Student: The site on this bacterial allene oxide cyclase barrel-like domain-containing protein features a loop proline, flanked by a methionine and an aspartate.

The target is: MLKTFADANAGTKTPVDLGAPGPSQGDMLVFDQPLLDVRHKVIGNNGGFCITVRPGVFSQCQWTLQLADGTITVGGQEAASGPSTLPVIGATGAYQQYGGVLVTQPMPDGTFSQIVTLRRIAR

The starting minibinder is: MEEKRKELVEYGVLSERRAAENGTERPGIPKFTEKNREEFTEYYEALIKGMSDEEVDDWLERAIEVEKKQ

Predicted starting complex, target first:
């Protein structure tokens, strides 16, 4: 289990509006953020995108946690409220033999918790 | 400790307002406005109710530090 926090207070975040004015299907957020440990020290990077599928309800996202010993990529749906669970869709380095899930939710300091539960993939 | 929990809730709501002002809230999540403030307040109240007193102290120190940099 990895406990991390994506620091949405830092890095870059670029909204891309591809639809009608206001929230619309196809709106995208591209982000490139520091990834923090439980002591809020930078341990890597958290970058990717989310695309609105149903405004006010959910988006489709894909992002990668870039860590010193490898990467973990998640892809799935982010809900409009509460925690979201996204599957690990790929990994490299120390994580290459593992699958799992990432649970994310907003934290009161403007970060997002990203709790990753990994299990070795049966071959 | 109830005062600290309430303060931390307010920092959470403030972070949502900041994201809305910067246009950086997640797609598909309602943008913060004064009309929907209570929905965000309720989320942070539930989240923080599940924290230990030690966790509240740690998060509050972090939230204060973050807001000083804004």
């Amino acid at each position: 289990m990895l406990k991390t926090f994506a620091d949405a207070n830092a890095g870059t975040k670029t909204p891309v509006d591809l639809g009608a004015p206001g929230p619309s299907q196809g709106d995208m957020l591209v982000f490139d953020q520091p990834l923090l440990d439980v002591r809020h020290k930078v341990i890597g990077n958290n970058g990717g995108f989310c695309i609105t599928v149903r405004p006010g309800v959910f988006s489709q996202c894909q992002w990668t946690l870039q860590l010193a010993d490898g990467t973990i990529t998640v892809g799935g749906q982010e809900a409009a409220s509460g925690p979201s669970t996204l599957p690990v869709i790929g990994a490299t380095g120390a994580y290459q033999q593992y699958g799992g899930v990432l649970v994310t939710q907003p934290m009161p300091d403007g970060t997002f918790s990203q709790i990753v539960t990994l299990r070795r993939i049966a071959r | 400790m109830e005062e600290k929990r309430k303060e931390l809730v307010e920092y959470g709501v403030l972070s949502e307002r900041r994201a809305a002002e910067n246009g950086t809230e997640r797609p598909g999540i309602p943008k913060f406005t004064e009309k929907n403030r209570e929905e965000f307040t309720e989320y942070y109240e539930a989240l923080i109710k599940g924290m230990s007193d030690e966790e509240v102290d740690d998060w509050l120190e972090r939230a204060i530090e973050v807001e000083k940099k804004q």

How do they meet?

Tutor: The structures here are predictions, and the binding outcomes are computed from them, not measured. The proline is the target's Pro108, contacted by binder Leu8, Tyr44 and Trp59, one from each helix. A binder loop lies across target Leu29, Cys50 and Thr52, and its Arg26 forms a salt bridge with target Glu78.

Student: What does Ser15Thr + Glu25Ala + Met51Phe do? Ser15 in helix 1 and the loop residue Met51 graze the target around Pro108, while Glu25, also in a loop, brushes target Leu29.

Tutor: This variant is expected to be a stronger binder and becomes the current lead. Thr15 rests against target Asp109 and Gly110, while Ala25 and Phe51 remain peripheral. Threonine's extra methyl may improve the fit, but no single mutation can take the credit.

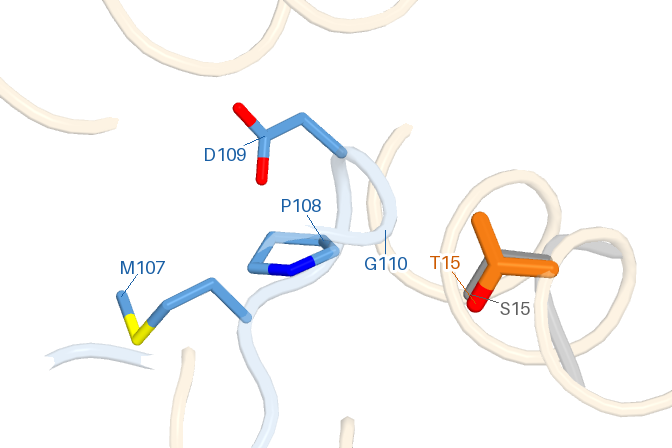
Ser15Thr beside target Met107, Pro108, Asp109 and Gly110, with the old side chain gray, the new one orange and target residues blue. Each close-up shows one of several predicted models, with close polar atoms joined by dashes; a bond that most other predictions lack is treated as absent in the text.

Student: And Glu16Thr + Arg26Phe + Val66Glu? Glu16 skims target Pro106, Arg26 touches target Phe112 and hydrogen-bonds to the Ala80 backbone, and Val66 in helix 3 meets target Asn9.

Tutor: The predicted effect is strongly negative. Thr16 has no lasting contact, and Glu66 stays against Asn9. Phe26 lies against target Leu29, Glu78 and Phe112, but cannot hydrogen-bond or offset the glutamate's charge, which may explain part of the loss.

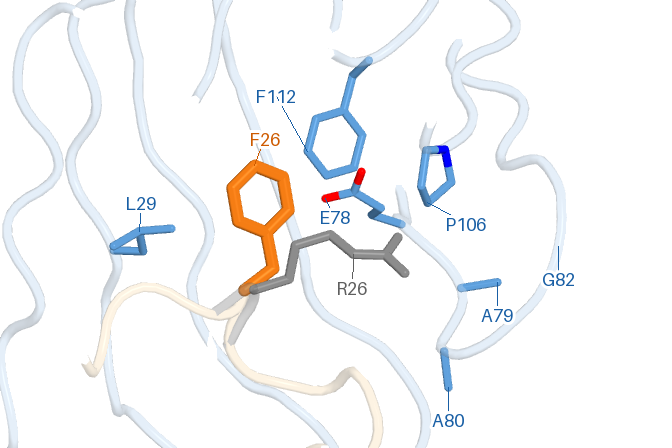
Arg26Phe among target Leu29, Glu78, Ala80 and Phe112.

Student: What about Tyr11Trp + Pro30Gln + Tyr44Gln? Tyr11 brushes target Pro108, Pro30 brushes target Gly56, and Tyr44 in helix 2 leans on Pro108.

Tutor: That is a much poorer predicted binder. Trp11 stays marginal, Gln30 makes a backbone hydrogen bond with target Ala80, and Gln44 hardly reaches Pro108. Aromatic rings stack well against proline, so losing Tyr44 is a plausible cause, though it is not isolated.

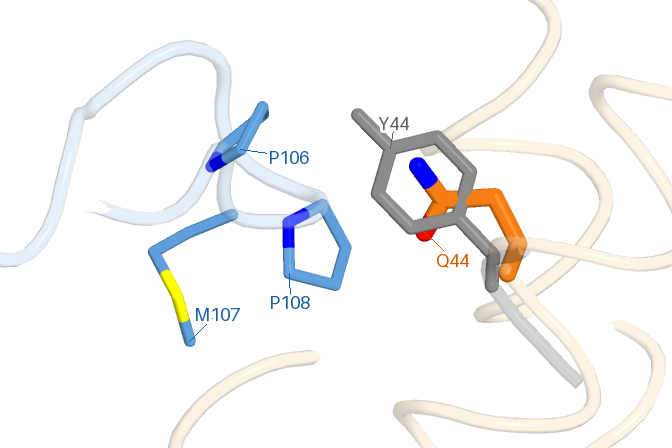
Tyr44Gln near target Pro106, Met107 and Pro108.

Student: Trp59 in helix 3 covers target Phe5, Met107, Pro108 and Asp109. How does Trp59Gln fare?

Tutor: It is expected to reduce affinity. Gln59 hydrogen-bonds to Asp109's side chain and backbone and keeps Met107, but gives up Phe5 and Pro108. Those bonds apparently cannot replace the ring's broad nonpolar surface.

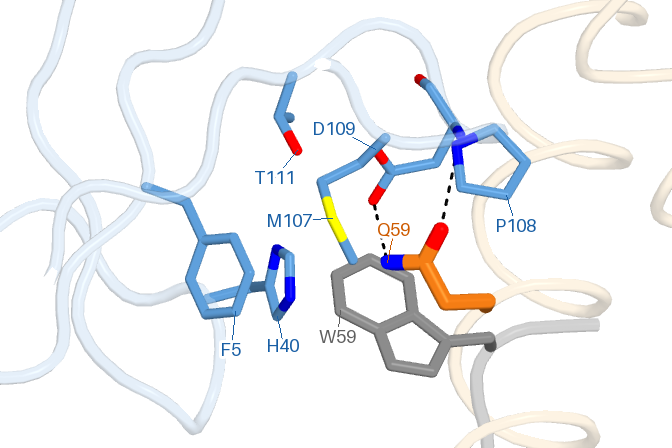
Trp59Gln with target Phe5, His40, Met107, Pro108 and Asp109.

Student: Gly12 in helix 1 just grazes target Pro108. What happens with Gly12Ala?

Tutor: It is predicted to destabilize the complex substantially. Ala12 presses on Pro108, while binder Leu47 loses target Met107 and binder Pro27 loses target Cys50. Alanine usually suits helices, but here its methyl may crowd the proline.

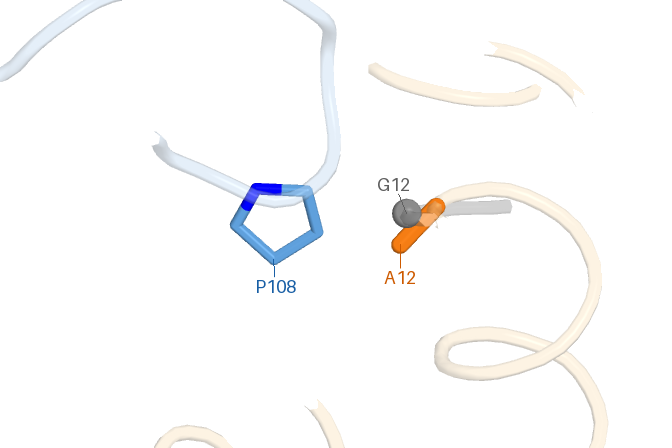
Gly12Ala next to target Pro108.

Student: And Arg26Leu, at the loop arginine that touches target Phe112 and bonds to the Ala80 backbone?

Tutor: Expect a weaker binder from the prediction. Leu26 keeps Phe112 but loses the hydrogen bond. As with phenylalanine, nonpolar contact alone seems insufficient here.

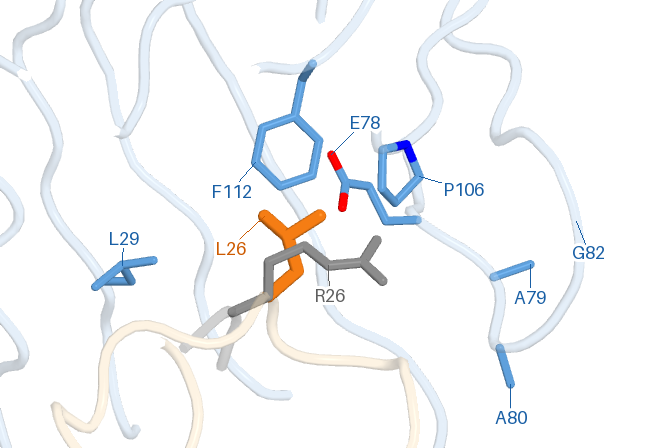
Arg26Leu near target Glu78, Ala80 and Phe112.

Student: Leu8 in helix 1 sits against target Pro108. What does Leu8Val do?

Tutor: The predicted effect is negative and large. The variant has no reliable placement on the target, so its contacts cannot be read. Valine is shorter and less suited to helices, so it might miss the proline or unsettle the fold.

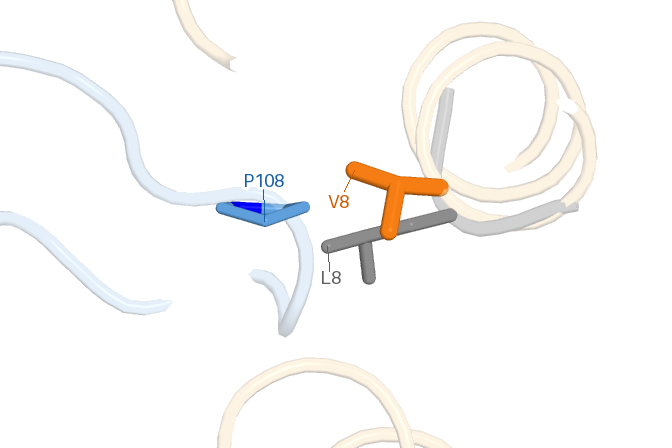
Leu8Val near target Pro108, with the variant laid onto the earlier design's pose.

Student: What about Lys31Pro? This loop lysine has no consistent target contact.

Tutor: It is expected to enhance affinity, and joins the first three mutations in the current lead. Pro31 only skims target Pro23, and binder Pro27 loses a backbone hydrogen bond to target Ser59. The contacts don't explain the gain; proline may stiffen the loop in a useful shape.

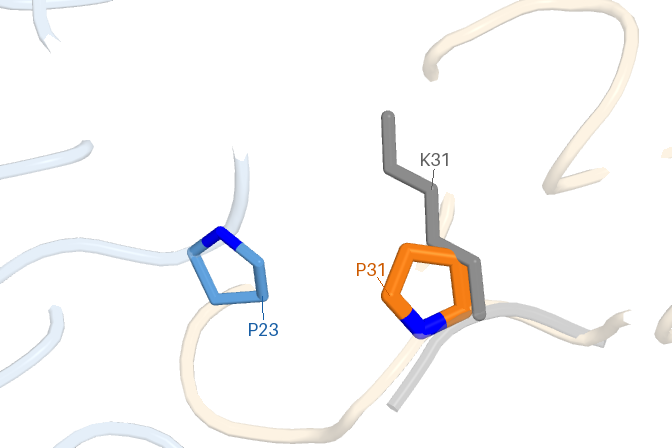
Lys31Pro beside target Pro23.

Student: How does Gly28Ala + Ala46Glu + Trp59Gln compare? The backbone of loop residue Gly28 bonds to target Thr52 and Gly56, Ala46 in helix 2 lacks steady contacts, and Trp59 now also touches target His40.

Tutor: It is expected to be a far weaker binder. Ala28 keeps both bonds and adds target Phe58 and Ser59, while Glu46 finds no partner. Gln59 loses Phe5, His40 and Pro108, and binder Arg26 loses its salt bridge to target Glu78. Removing the tryptophan probably contributes, but may not explain the whole drop.

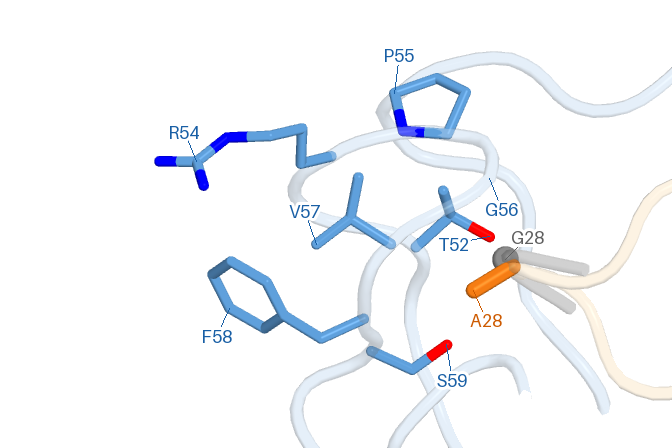
Gly28Ala with target Thr52, Gly56, Phe58 and Ser59.

Student: And Arg17Lys + Gly28Ala + Trp59Gln? Arg17 in helix 1 has no regular partner on the target, and the other two start as before.

Tutor: This is a poorer predicted binder. Lys17 is likewise unengaged, and Ala28 retains its bonds while touching target Phe58. Gln59 keeps target Pro108 this time but not Phe5 or His40, again suggesting that the missing ring matters.

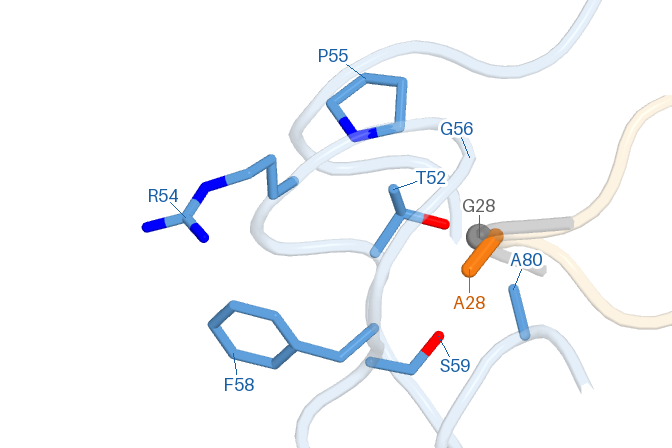
Gly28Ala near target Thr52, Gly56 and Phe58.

Student: What of Gly12Ala + Gly28Ala + Asp57Leu? Gly12 borders target Pro108, Gly28 bonds to target Thr52 and Gly56, and Asp57 in helix 3 has no stable contact.

Tutor: Together they are predicted to destabilize the complex. Ala12 meets Pro108, Ala28 adds target Phe58 and Ser59, and Leu57 stays unengaged. Binder Arg62 loses its salt bridge to target Asp7 and its packing on Asp109. Crowding at position 12 could be responsible.

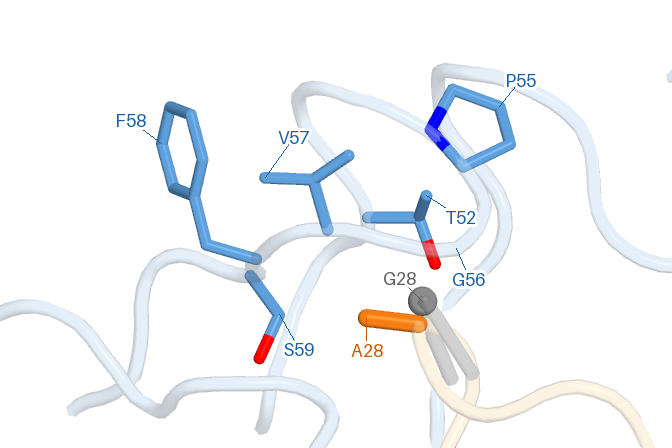
Gly28Ala among target Thr52, Gly56, Val57, Phe58 and Ser59.

Student: What does Trp59Gln do alone in the current lead, where the ring spans target Phe5, His40, Met107, Pro108 and Asp109?

Tutor: The predicted effect is negative. Gln59 bonds to Asp109 and still touches Met107 and Pro108, but not Phe5 or His40. The likely cost is its smaller coverage, particularly of Phe5, which every glutamine variant so far loses.

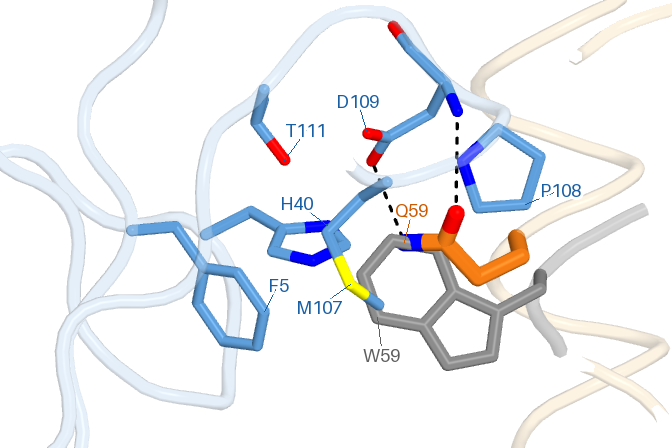
Trp59Gln beside target Phe5, His40, Met107, Pro108 and Asp109.

Student: And Arg17Lys + Phe40Leu + Trp59Gln? Neither Arg17 nor Phe40, in helix 2, steadily touches the target, and Trp59 covers that same patch.

Tutor: Affinity is expected to fall. Lys17 and Leu40 make no lasting contacts, Gln59 holds only target Asp109, and binder Thr24 lets go of target Lys13. This fits the loss of tryptophan, though the other mutations may contribute.

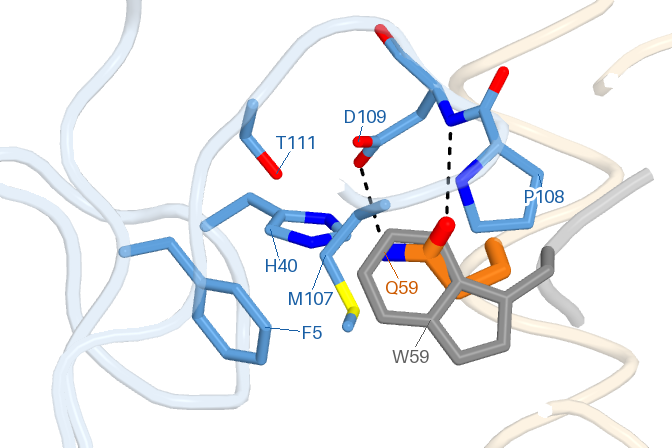
Trp59Gln with target Phe5, His40, Pro108 and Asp109.

Student: What about Gly28Ala by itself, where the backbone bonds to target Thr52 and Gly56?

Tutor: Predicted binding is essentially unchanged, so the current lead stays. Ala28 preserves both bonds and adds target Phe58, while binder Tyr44 loses target Pro106 and binder Arg62 loses its bridge to target Asp7. The methyl seems tolerated, so the earlier combinations probably suffer from their other mutations.

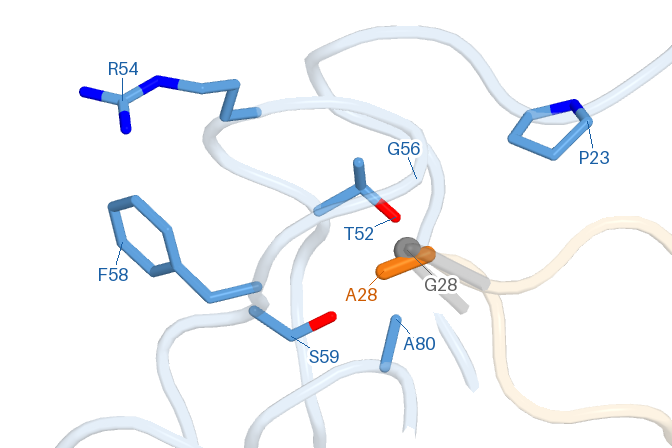
Gly28Ala beside target Thr52, Gly56 and Phe58.

Student: Loop residue Pro30 now rests on target Gly56. How does Pro30Gly fare?

Tutor: It is a poorer predicted binder. Gly30 only grazes target Pro23 and Gly56. Removing the ring reduces packing and probably loosens the loop.

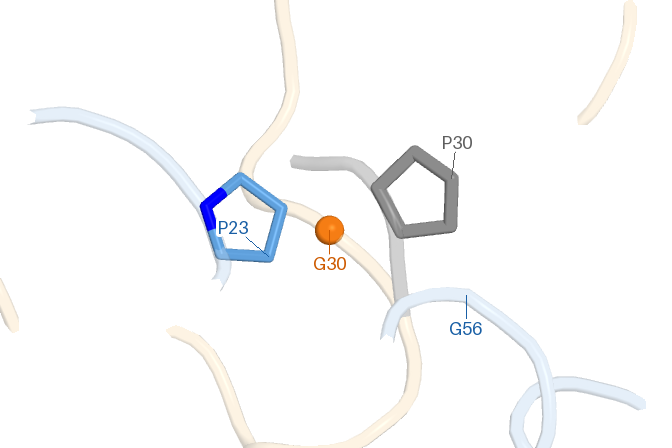
Pro30Gly near target Pro23 and Gly56.

Student: And Thr15Leu, where the helix 1 threonine lies against target Gly110?

Tutor: That is expected to reduce affinity. Leu15 reaches target Pro108, Asp109 and Gly110, yet binder Thr24 loses its hydrogen bond to target Lys13, and binder Arg62 its bridge to target Asp7. The larger side chain may push other contacts out of alignment.

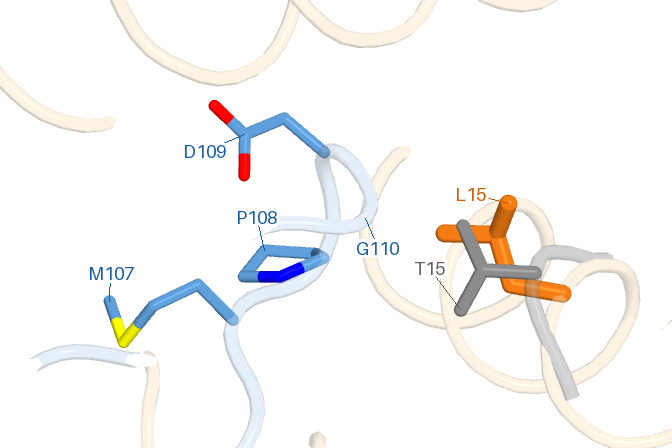
Thr15Leu against target Pro108, Asp109 and Gly110.

Student: What does Gly12Ala do alone in the current lead, with the glycine still at the edge of target Pro108?

Tutor: It is expected to be a much weaker binder. Ala12 contacts Pro108, as do binder Leu47 and Phe51, so the added contacts bring no benefit. Crowding remains a reasonable inference, although the contacts don't explain why the loss is milder alongside Gly28Ala + Asp57Leu.

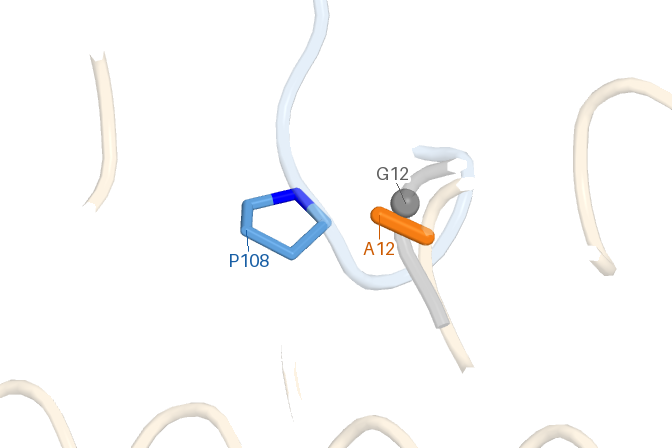
Gly12Ala against target Pro108.

Student: Which design is best overall?

Tutor: Ser15Thr + Glu25Ala + Lys31Pro + Met51Phe, a far better predicted binder than the starting design, with a confidently modelled interface.

Its sequence is: MEEKRKELVEYGVLTERRAAENGTARPGIPPFTEKNREEFTEYYEALIKGFSDEEVDDWLERAIEVEKKQ

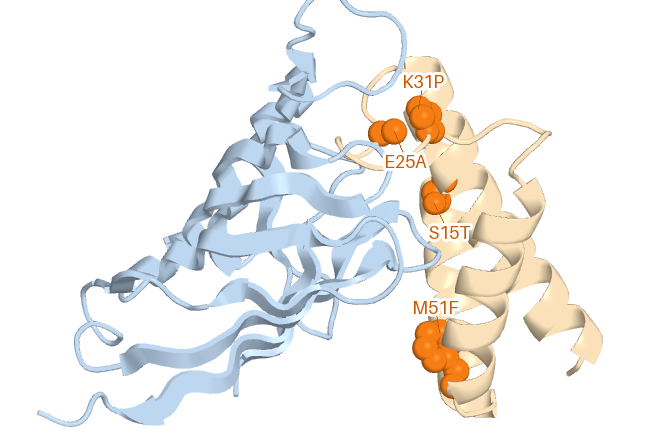
The final complex, with the target pale blue, the binder pale orange and side chains that differ from the start as orange spheres.

Student: So what does this target want from a binder?

Tutor: The predictions favor a close, largely nonpolar fit around target Met107 and Pro108. On the binder, that means leucine at 8, glycine at 12, a broad tryptophan ring at 59 reaching target Phe5, and probably an aromatic at 44. Position 15 appears to suit a compact residue such as threonine.

In the binder's loop, they favor arginine at 26 near target Glu78 and Ala80, glycine or alanine at 28 with its backbone bonded to target Thr52 and Gly56, and prolines at 30 and 31. Binder Arg62 pairs with target Asp7 and Asp109, and binder Tyr43 bonds to the target's Pro106 backbone, though neither is varied here.

The changes they disfavor are adding bulk at 12 or 15, shortening Leu8, making position 26 purely nonpolar, loosening the loop, and trading the tryptophan's surface for glutamine's hydrogen bonds.